A tyrosine sits in a loop of bacterial 5-oxoprolinase subunit PxpA, beside helices that offer leucine, alanine and aspartate side chains. This patch is the target of a 71-residue helical minibinder.

Target sequence: MEAKIDINCDLGEGIGIDAELMPYLGSCNIACGGHFGDKSSMSETIVLAKKHNVKIGAHPSFPDKENFGRRVIEISNSDLHQSLYQQLSEFKQICEEQNAKMHHIKLHGALYNLAACDAEIAALALDVFAQIQPDVKIYVPYNSAIALLADDYFPVVYEAFADRSYNADLSLVNRSHENAVITDKKTAFEQVSSILKTNKVKTIDGQQVTIYAETFCVHGDQPNALEILKYLHQCL

Starting binder: MTEKERRQHEIYQEIRRELKRFQREKGLTFREQIAQYAELYNEMKRLLSLSVEEFERRLYAKYRELVARYQ

In silico complex, binder last:
Amino acid sequence: MEAKIDINCDLGEGIGIDAELMPYLGSCNIACGGHFGDKSSMSETIVLAKKHNVKIGAHPSFPDKENFGRRVIEISNSDLHQSLYQQLSEFKQICEEQNAKMHHIKLHGALYNLAACDAEIAALALDVFAQIQPDVKIYVPYNSAIALLADDYFPVVYEAFADRSYNADLSLVNRSHENAVITDKKTAFEQVSSILKTNKVKTIDGQQVTIYAETFCVHGDQPNALEILKYLHQCL
Amino acid sequence: MTEKERRQHEIYQEIRRELKRFQREKGLTFREQIAQYAELYNEMKRLLSLSVEEFERRLYAKYRELVARYQ
Repeated sequence: MEAKIDINCDLGEGIGIDAELMPYLGSCNIACGGHFGDKSSMSETIVLAKKHNVKIGAHPSFPDKENFGRRVIEISNSDLHQSLYQQLSEFKQICEEQNAKMHHIKLHGALYNLAACDAEIAALALDVFAQIQPDVKIYVPYNSAIALLADDYFPVVYEAFADRSYNADLSLVNRSHENAVITDKKTAFEQVSSILKTNKVKTIDGQQVTIYAETFCVHGDQPNALEILKYLHQCL
Repeated sequence: MTEKERRQHEIYQEIRRELKRFQREKGLTFREQIAQYAELYNEMKRLLSLSVEEFERRLYAKYRELVARYQ
């Protein structure tokens, strides 16, 4: 039995090809002003997603445009909480003004990774999510701290990455590693298929590790993003 | 998953359910609930290297500590 699969992508991040990517997506994660974006970019991206019937999610981050939210920054819990609340409140308000539903939340970059392994950061993020939209779907990695804490409170959607290599502990291989990003469309398809059909992913050191996923991310800023998305759309 | 890991997971899940029941009965706020959940999770992770018996004893001790804050 073949199930319809969701492919998601981070959008509203200034890469210039969002419109080209949208036809191949089931959902998108729109930058909320923390790592990139402003009201104009959020509004434009939401309008574009509506045109293509793409489910709309918030993509909040550490408030760090300089590093594109990809580094853990020195910030108090109170300030991080306030930043996330502001990002999500603004995004949700724009969705309401555009008559669009905020379908999910997916954290960005270093914050996504930190919440996966740091239960205090996970709890901080979940507290904000509860204040913004109770019962909102959250995209989280399988077997993560945030997934386990959230499971009794939020609809958890497990996410895997079509275009990133995995370590044995299900963390993503560091972007500095030459094999961190999968740019070959057939290789990306094989990884998605393996996860869907066997609930296993082949790690960079050759192990087969259990993983569950309901949505798969392709990063729009890699050189072959469009080709990968077209191939996944055609073959899945 | 080893038998040890499976049993530790089952113990963690049972204690987690007990904590949830307590939280509901005491009417804790969401913030209070998730903070206790985070403490329990962190304790569980710290204890994984121990025997199943010691894991269970210490994780229940953490549970009793969390509950005692509200009595």

All structures and binding outcomes here are computed predictions, not measurements. Residues numbered up to 71 are the binder's; all higher numbers, including that tyrosine, Tyr153, are the target's. Each trial edits the best design so far and is compared with it.

Problem. Arg16, in the first helix, hydrogen-bonds to the Leu148 backbone and forms a salt bridge with Asp152. Would Arg16→Gln tighten or loosen the grip on the target?

Solution. Loosen it, the prediction says. Glutamine makes no steady contact, probably because it is shorter and uncharged.

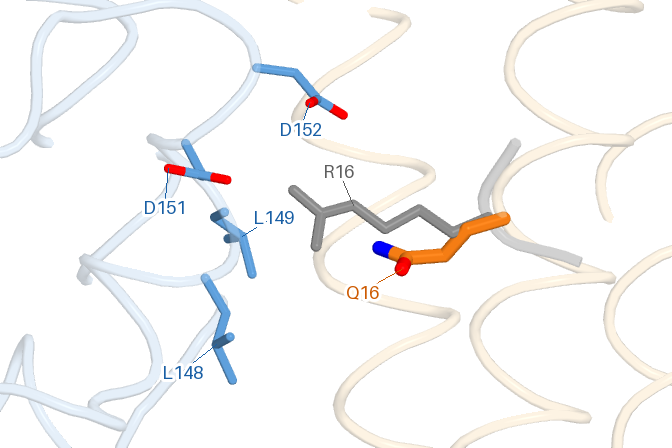
Arg16→Gln near Leu148 and Asp152, with the old side chain gray, the new one orange and target residues blue. Each close-up shows one of several predicted models, with close polar atoms joined by dashes; only those that persist from model to model count as bonds in the text.

Problem. In the second helix, Gln33 hydrogen-bonds to Tyr153, while Tyr41 lies against Ala119, Ala145, Leu148 and Leu149. How do Gln33→Trp and Tyr41→Arg affect binding strength?

Solution. Predicted strength falls sharply, and the binder cannot be placed reliably. A charge in Tyr41's nonpolar surroundings could be responsible, as could tryptophan's bulk.

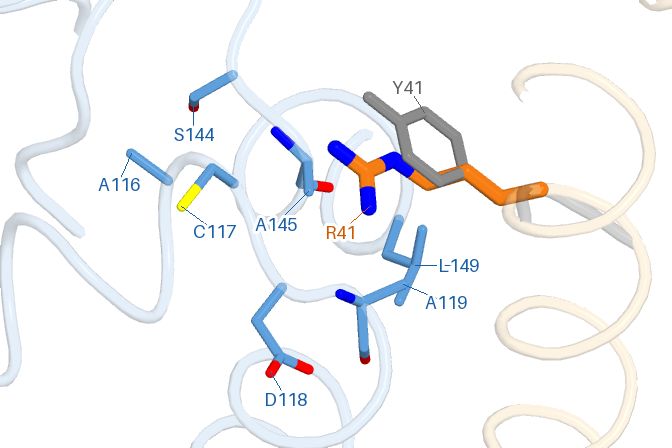
Tyr41→Arg, laid onto the earlier pose, near Ala119, Ala145 and Leu149.

Problem. Ile34, in the second helix, nestles among Ala123, Leu126, Leu149 and Tyr153. What does Ile34→Tyr do to recognition of the target?

Solution. Predicted recognition suffers greatly, with no dependable binding position. The ring is probably too large for this hollow.

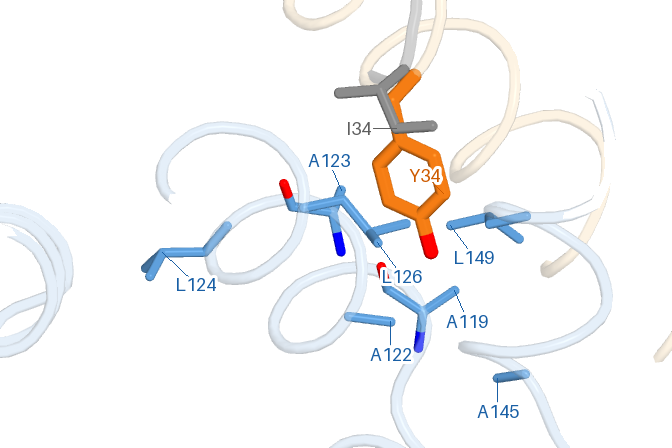
Ile34→Tyr, laid onto the earlier pose, near Ala123, Leu126 and Leu149.

Problem. Ala38, one turn along, rests against Ala119. Would Ala38→Leu tighten or loosen the grip?

Solution. Loosen it greatly, in the model. Leucine reaches Ala119 and Glu120, and Gln23 gains a hydrogen bond to Tyr153. However, the Lys20–Asp152 salt bridge, Arg31's packing against Asp127 and the Gln33–Tyr153 hydrogen bond disappear, suggesting that leucine's length shifts the binder.

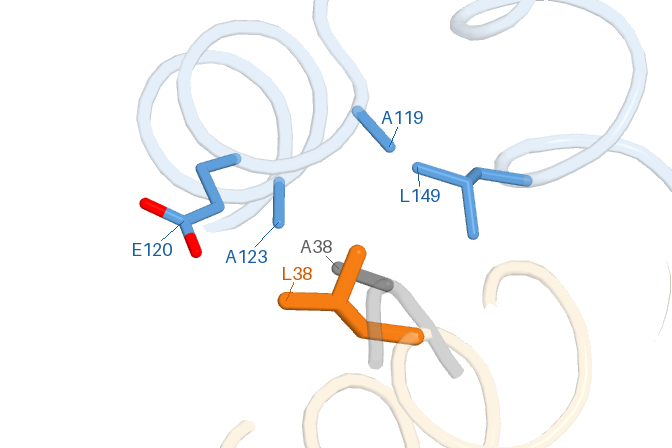
Ala38→Leu near Ala119 and Glu120.

Problem. Gln33 hydrogen-bonds to Tyr153. What is the impact of Gln33→Asp on binding strength?

Solution. Predicted strength is essentially unaffected. Aspartate only grazes Tyr153, so that hydrogen bond seems dispensable.

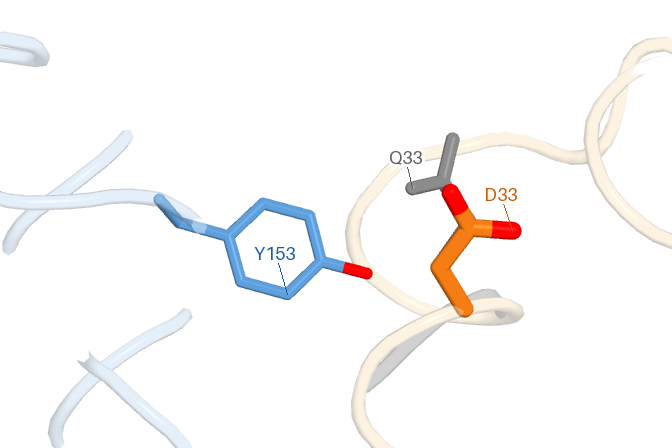
Gln33→Asp beside Tyr153.

Problem. Arg31, in the second helix, leans on Asp127 and forms a salt bridge with it; Ile34 fills the hollow by Leu126. How do Arg31→Lys and Ile34→Ser affect recognition?

Solution. It suffers greatly in the prediction, and the placement becomes uncertain. Lysine keeps the charge, so small, polar serine is the likelier cause, though neither edit is tested alone.

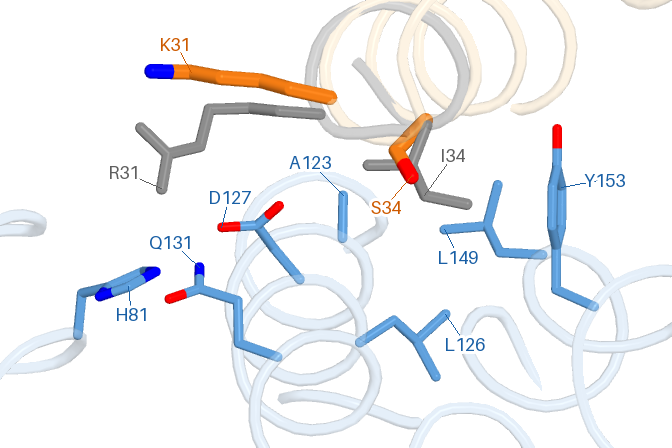
Ile34→Ser and Arg31→Lys near Leu126, Asp127 and Tyr153.

Problem. Arg16 bonds to the Leu148 backbone and Asp152. Would Arg16→Tyr tighten or loosen the grip?

Solution. Loosen it, by prediction. Tyrosine hydrogen-bonds to Asp152, but the salt bridge and backbone bond are gone. As with glutamine, a neutral side chain appears a poor substitute.

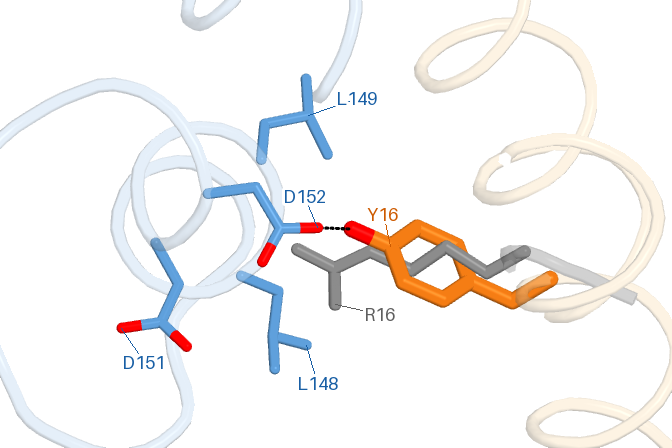
Arg16→Tyr near Leu148 and Asp152.

Problem. Lys20, in the first helix, pairs with Asp152. Phe30, in the second, contacts Leu126, Asp127, Ala130, Tyr153 and Phe154. How do Lys20→His and Phe30→Arg affect binding strength?

Solution. Computed strength drops steeply, with no trustworthy complex. Arginine brings charge into a largely nonpolar pocket and histidine probably gives up a salt bridge; either could contribute.

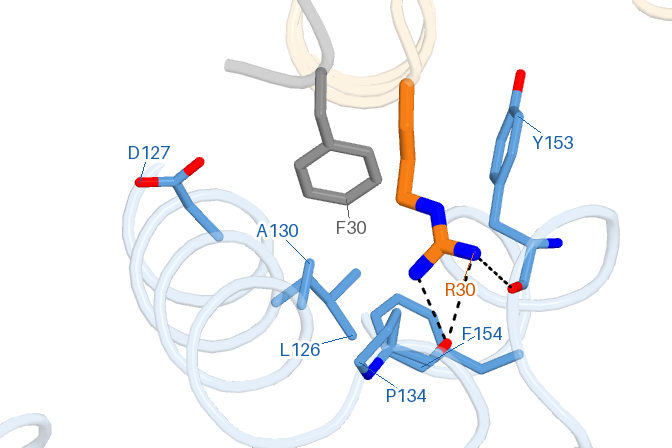
Phe30→Arg near Leu126, Ala130 and Phe154.

Problem. Phe30 occupies the pocket by Phe154, and Arg31 pairs with Asp127. What do Phe30→Trp and Arg31→Ala do to recognition?

Solution. Modelled recognition is far poorer, and the docking is unreliable. Tryptophan may crowd the pocket, while alanine cannot form a salt bridge.

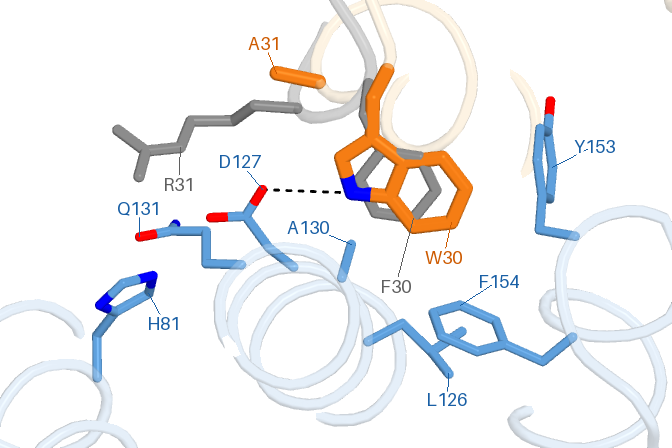
Phe30→Trp and Arg31→Ala near Asp127, Tyr153 and Phe154.

Problem. Arg16 holds Leu148 and Asp152, while Phe30 sits between Leu126 and Phe154. Would Arg16→Tyr with Phe30→Trp tighten or loosen the grip?

Solution. Loosen it greatly, the model suggests, leaving no credible placement. Arg16→Tyr alone costs less, which implicates tryptophan, presumably through its larger ring.

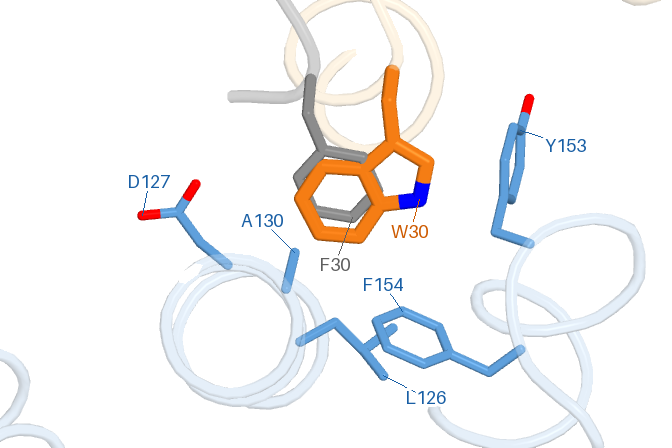
Phe30→Trp near Leu126, Tyr153 and Phe154.

Problem. Arg16 links the Leu148 backbone and Asp152. What is the impact of Arg16→Lys on binding strength?

Solution. Predicted strength increases, and this becomes the best design so far. Lysine keeps the backbone bond but not the Asp152 salt bridge. Lys20 trades its own salt bridge for a hydrogen bond to the Asp152 backbone, Gln23 bonds to Tyr153, and Tyr37 settles against Asp152. Unlike glutamine or tyrosine, lysine stays positive near this acidic stretch, and its slimmer tip may let neighbours fit better.

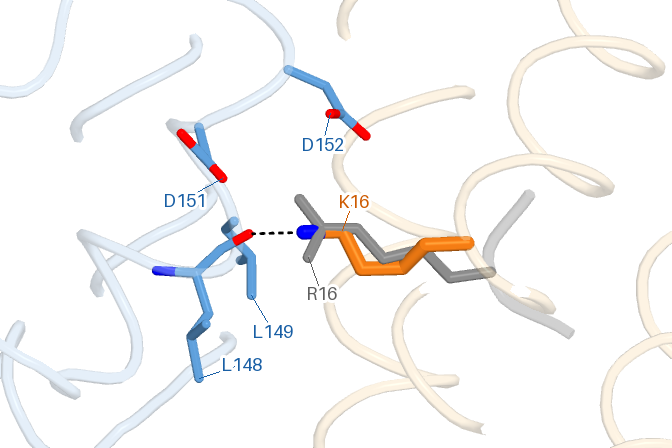
Arg16→Lys near Leu148, Asp151 and Asp152.

Problem. With Lys16 carried forward, Lys20 touches Asp152 and bonds to its backbone, while Ala38 meets Ala119. How do Lys20→Ser and Ala38→Met affect recognition?

Solution. Predicted recognition suffers badly, and no convincing arrangement emerges. Methionine may be too long, as leucine seems to be, and serine too short to reach Asp152.

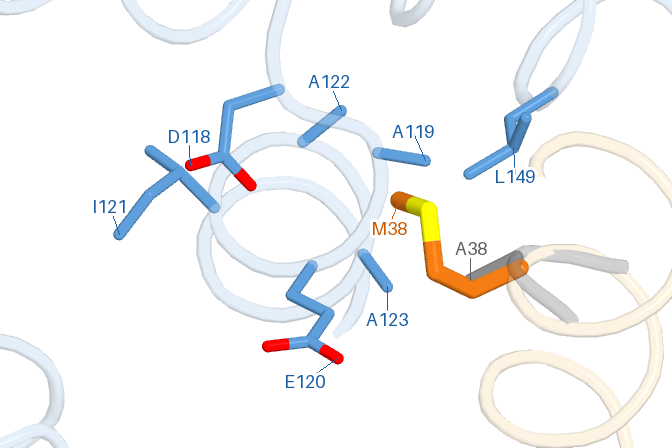
Ala38→Met, laid onto the earlier pose, near Ala119, Glu120 and Ala123.

Problem. Phe30 fills its pocket by Phe154, and Asn42, in the second helix, just brushes Ala119. Would Phe30→Trp with Asn42→Gln tighten or loosen the grip?

Solution. Loosen it greatly, by computation, with the binder's position left in doubt. Every pairing with Trp30 fares similarly, pointing to the larger ring without clearing Gln42.

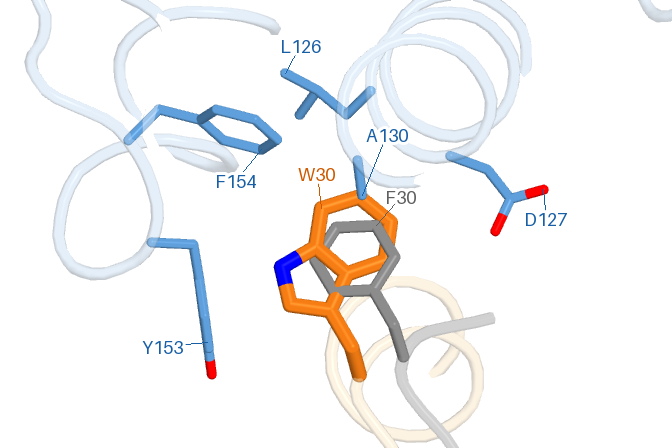
Phe30→Trp near Ala130, Tyr153 and Phe154.

Problem. Arg31 pairs with Asp127. Tyr37, in the second helix, lies against Leu149, Asp152 and Tyr153 and hydrogen-bonds to Asp152. How do Arg31→Tyr and Tyr37→Val affect binding strength?

Solution. Predicted strength decreases. Tyr31 touches Asp127 without a salt bridge, Val37 keeps Leu149 and Tyr153 but loses Asp152, and Gln33 loses its bond to Tyr153. The lost links to the aspartates probably matter, though their shares are unknown.

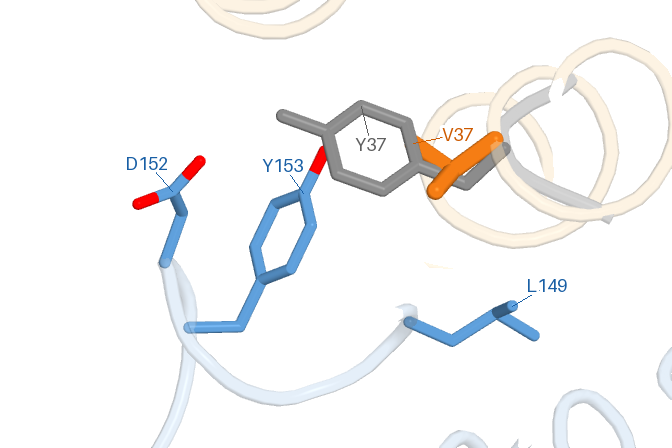
Tyr37→Val near Leu149, Asp152 and Tyr153.

Problem. In the first helix, His9 grazes Leu148 and Gln23 hydrogen-bonds to Tyr153. What do His9→Asp and Gln23→Met do to recognition?

Solution. Recognition is expected to suffer. Asp9 has no steady contact and Met23 only skims Tyr153. Lys20 reverts from its backbone bond to a salt bridge with Asp152, and Tyr37 leaves Leu149. Either the lost hydrogen bonds or a new negative charge facing an acidic target could explain it.

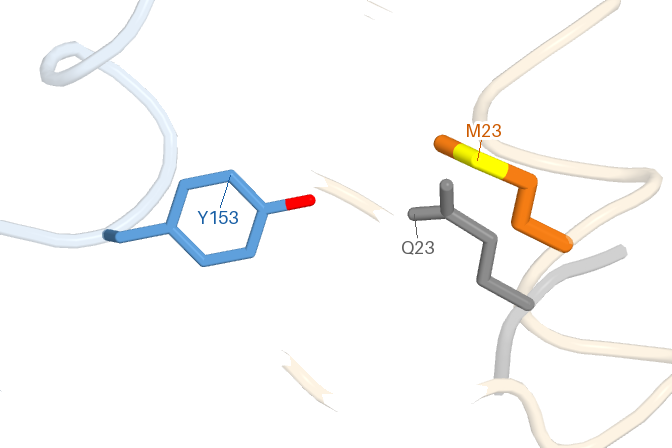
Gln23→Met beside Tyr153.

Problem. Ile34 contacts Ala123, Leu126, Leu149 and Tyr153. Would Ile34→Val tighten or loosen the grip?

Solution. Loosen it greatly, the model predicts. Valine keeps Ala123 and Tyr153 but misses both leucines, and Lys20 loses its backbone bond to Asp152. Valine is just one carbon smaller; taken with tyrosine's result, this suggests a hollow closely matched to isoleucine.

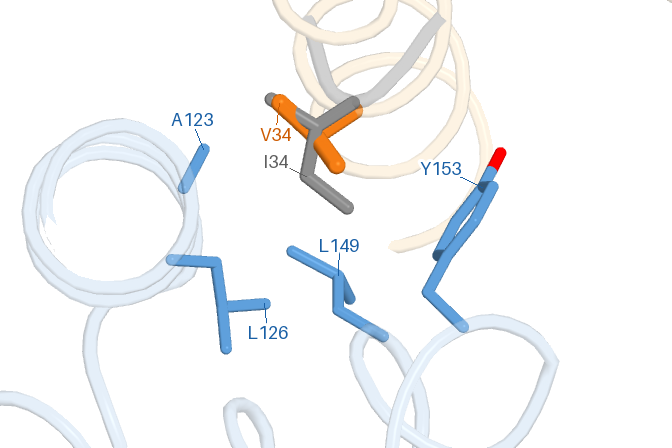
Ile34→Val near Ala123, Leu126, Leu149 and Tyr153.

Problem. His9 and Tyr12, both in the first helix, make only glancing contact with Leu148. How do His9→Met and Tyr12→Phe affect binding strength?

Solution. Predicted strength increases, making this the best design so far. Met9 now rests against Leu148, while Phe12 still only brushes it. Less polar side chains plausibly suit this leucine, but neither edit can be credited alone.

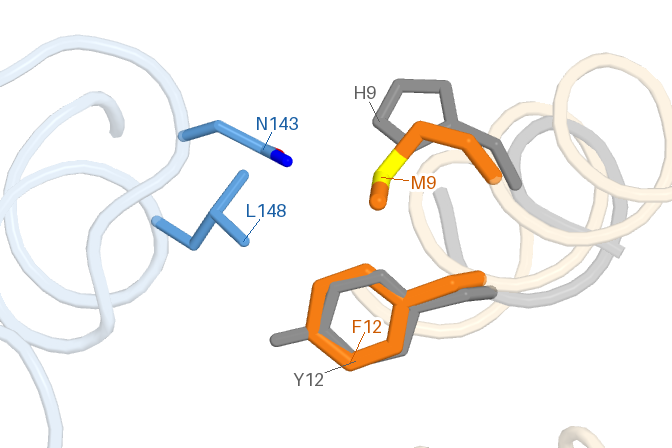
His9→Met and Tyr12→Phe near Asn143 and Leu148.

Problem. Met9 and Phe12 are carried forward. Ala38 touches Ala119, while Met44, in the second helix, has no steady contact. What do Ala38→Val and Met44→Arg do to recognition?

Solution. Modelled recognition looks essentially the same, so the edits are not kept. Val38 retains Ala119, and Arg44 grazes Asn143 and Leu148. Phe12 closes on Leu148 while Ile34 loses Leu126, changes that may offset each other. Compact valine seems to fit where leucine does not.

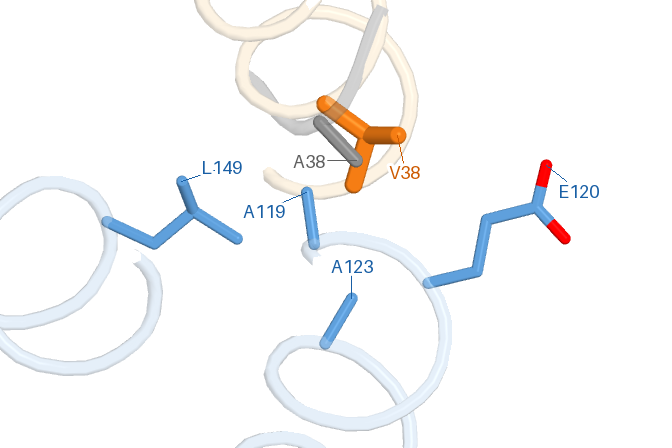
Ala38→Val near Ala119 and Glu120.

The best design overall carries His9→Met, Tyr12→Phe and Arg16→Lys. It is predicted to bind far better than the start, with a confidently modelled interface in which Lys16 also forms a salt bridge with Asp151.

Final binder: MTEKERRQMEIFQEIKRELKRFQREKGLTFREQIAQYAELYNEMKRLLSLSVEEFERRLYAKYRELVARYQ

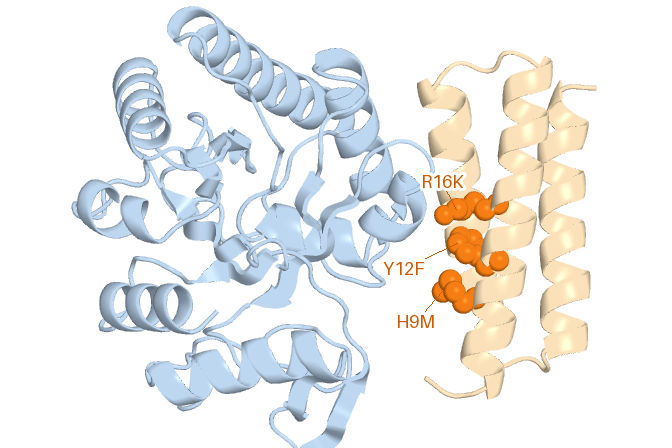
The final complex, with the target pale blue, the binder pale orange and side chains that differ from the start as orange spheres.

For this target, the predictions favor a closely fitted nonpolar core on the binder's second helix: phenylalanine at 30 by Phe154, isoleucine at 34 between Leu126 and Leu149, and a small residue at 38 opposite Ala119. Tyr41 covers Ala145 and the nearby leucines, though it is never edited alone.

Around that core, they favor lysine at 16 for the Leu148 backbone and Asp151. Evidence from paired edits also supports Lys20 and Tyr37 at Asp152, Arg31 at Asp127, Gln23 at Tyr153, and nonpolar residues at 9 and 12 beside Leu148. Position 33 tolerates aspartate.

The predictions argue against resizing Ile34, long side chains at 38, tryptophan at 30 and neutral residues at 16, and less directly against putting charge at 30 or 41.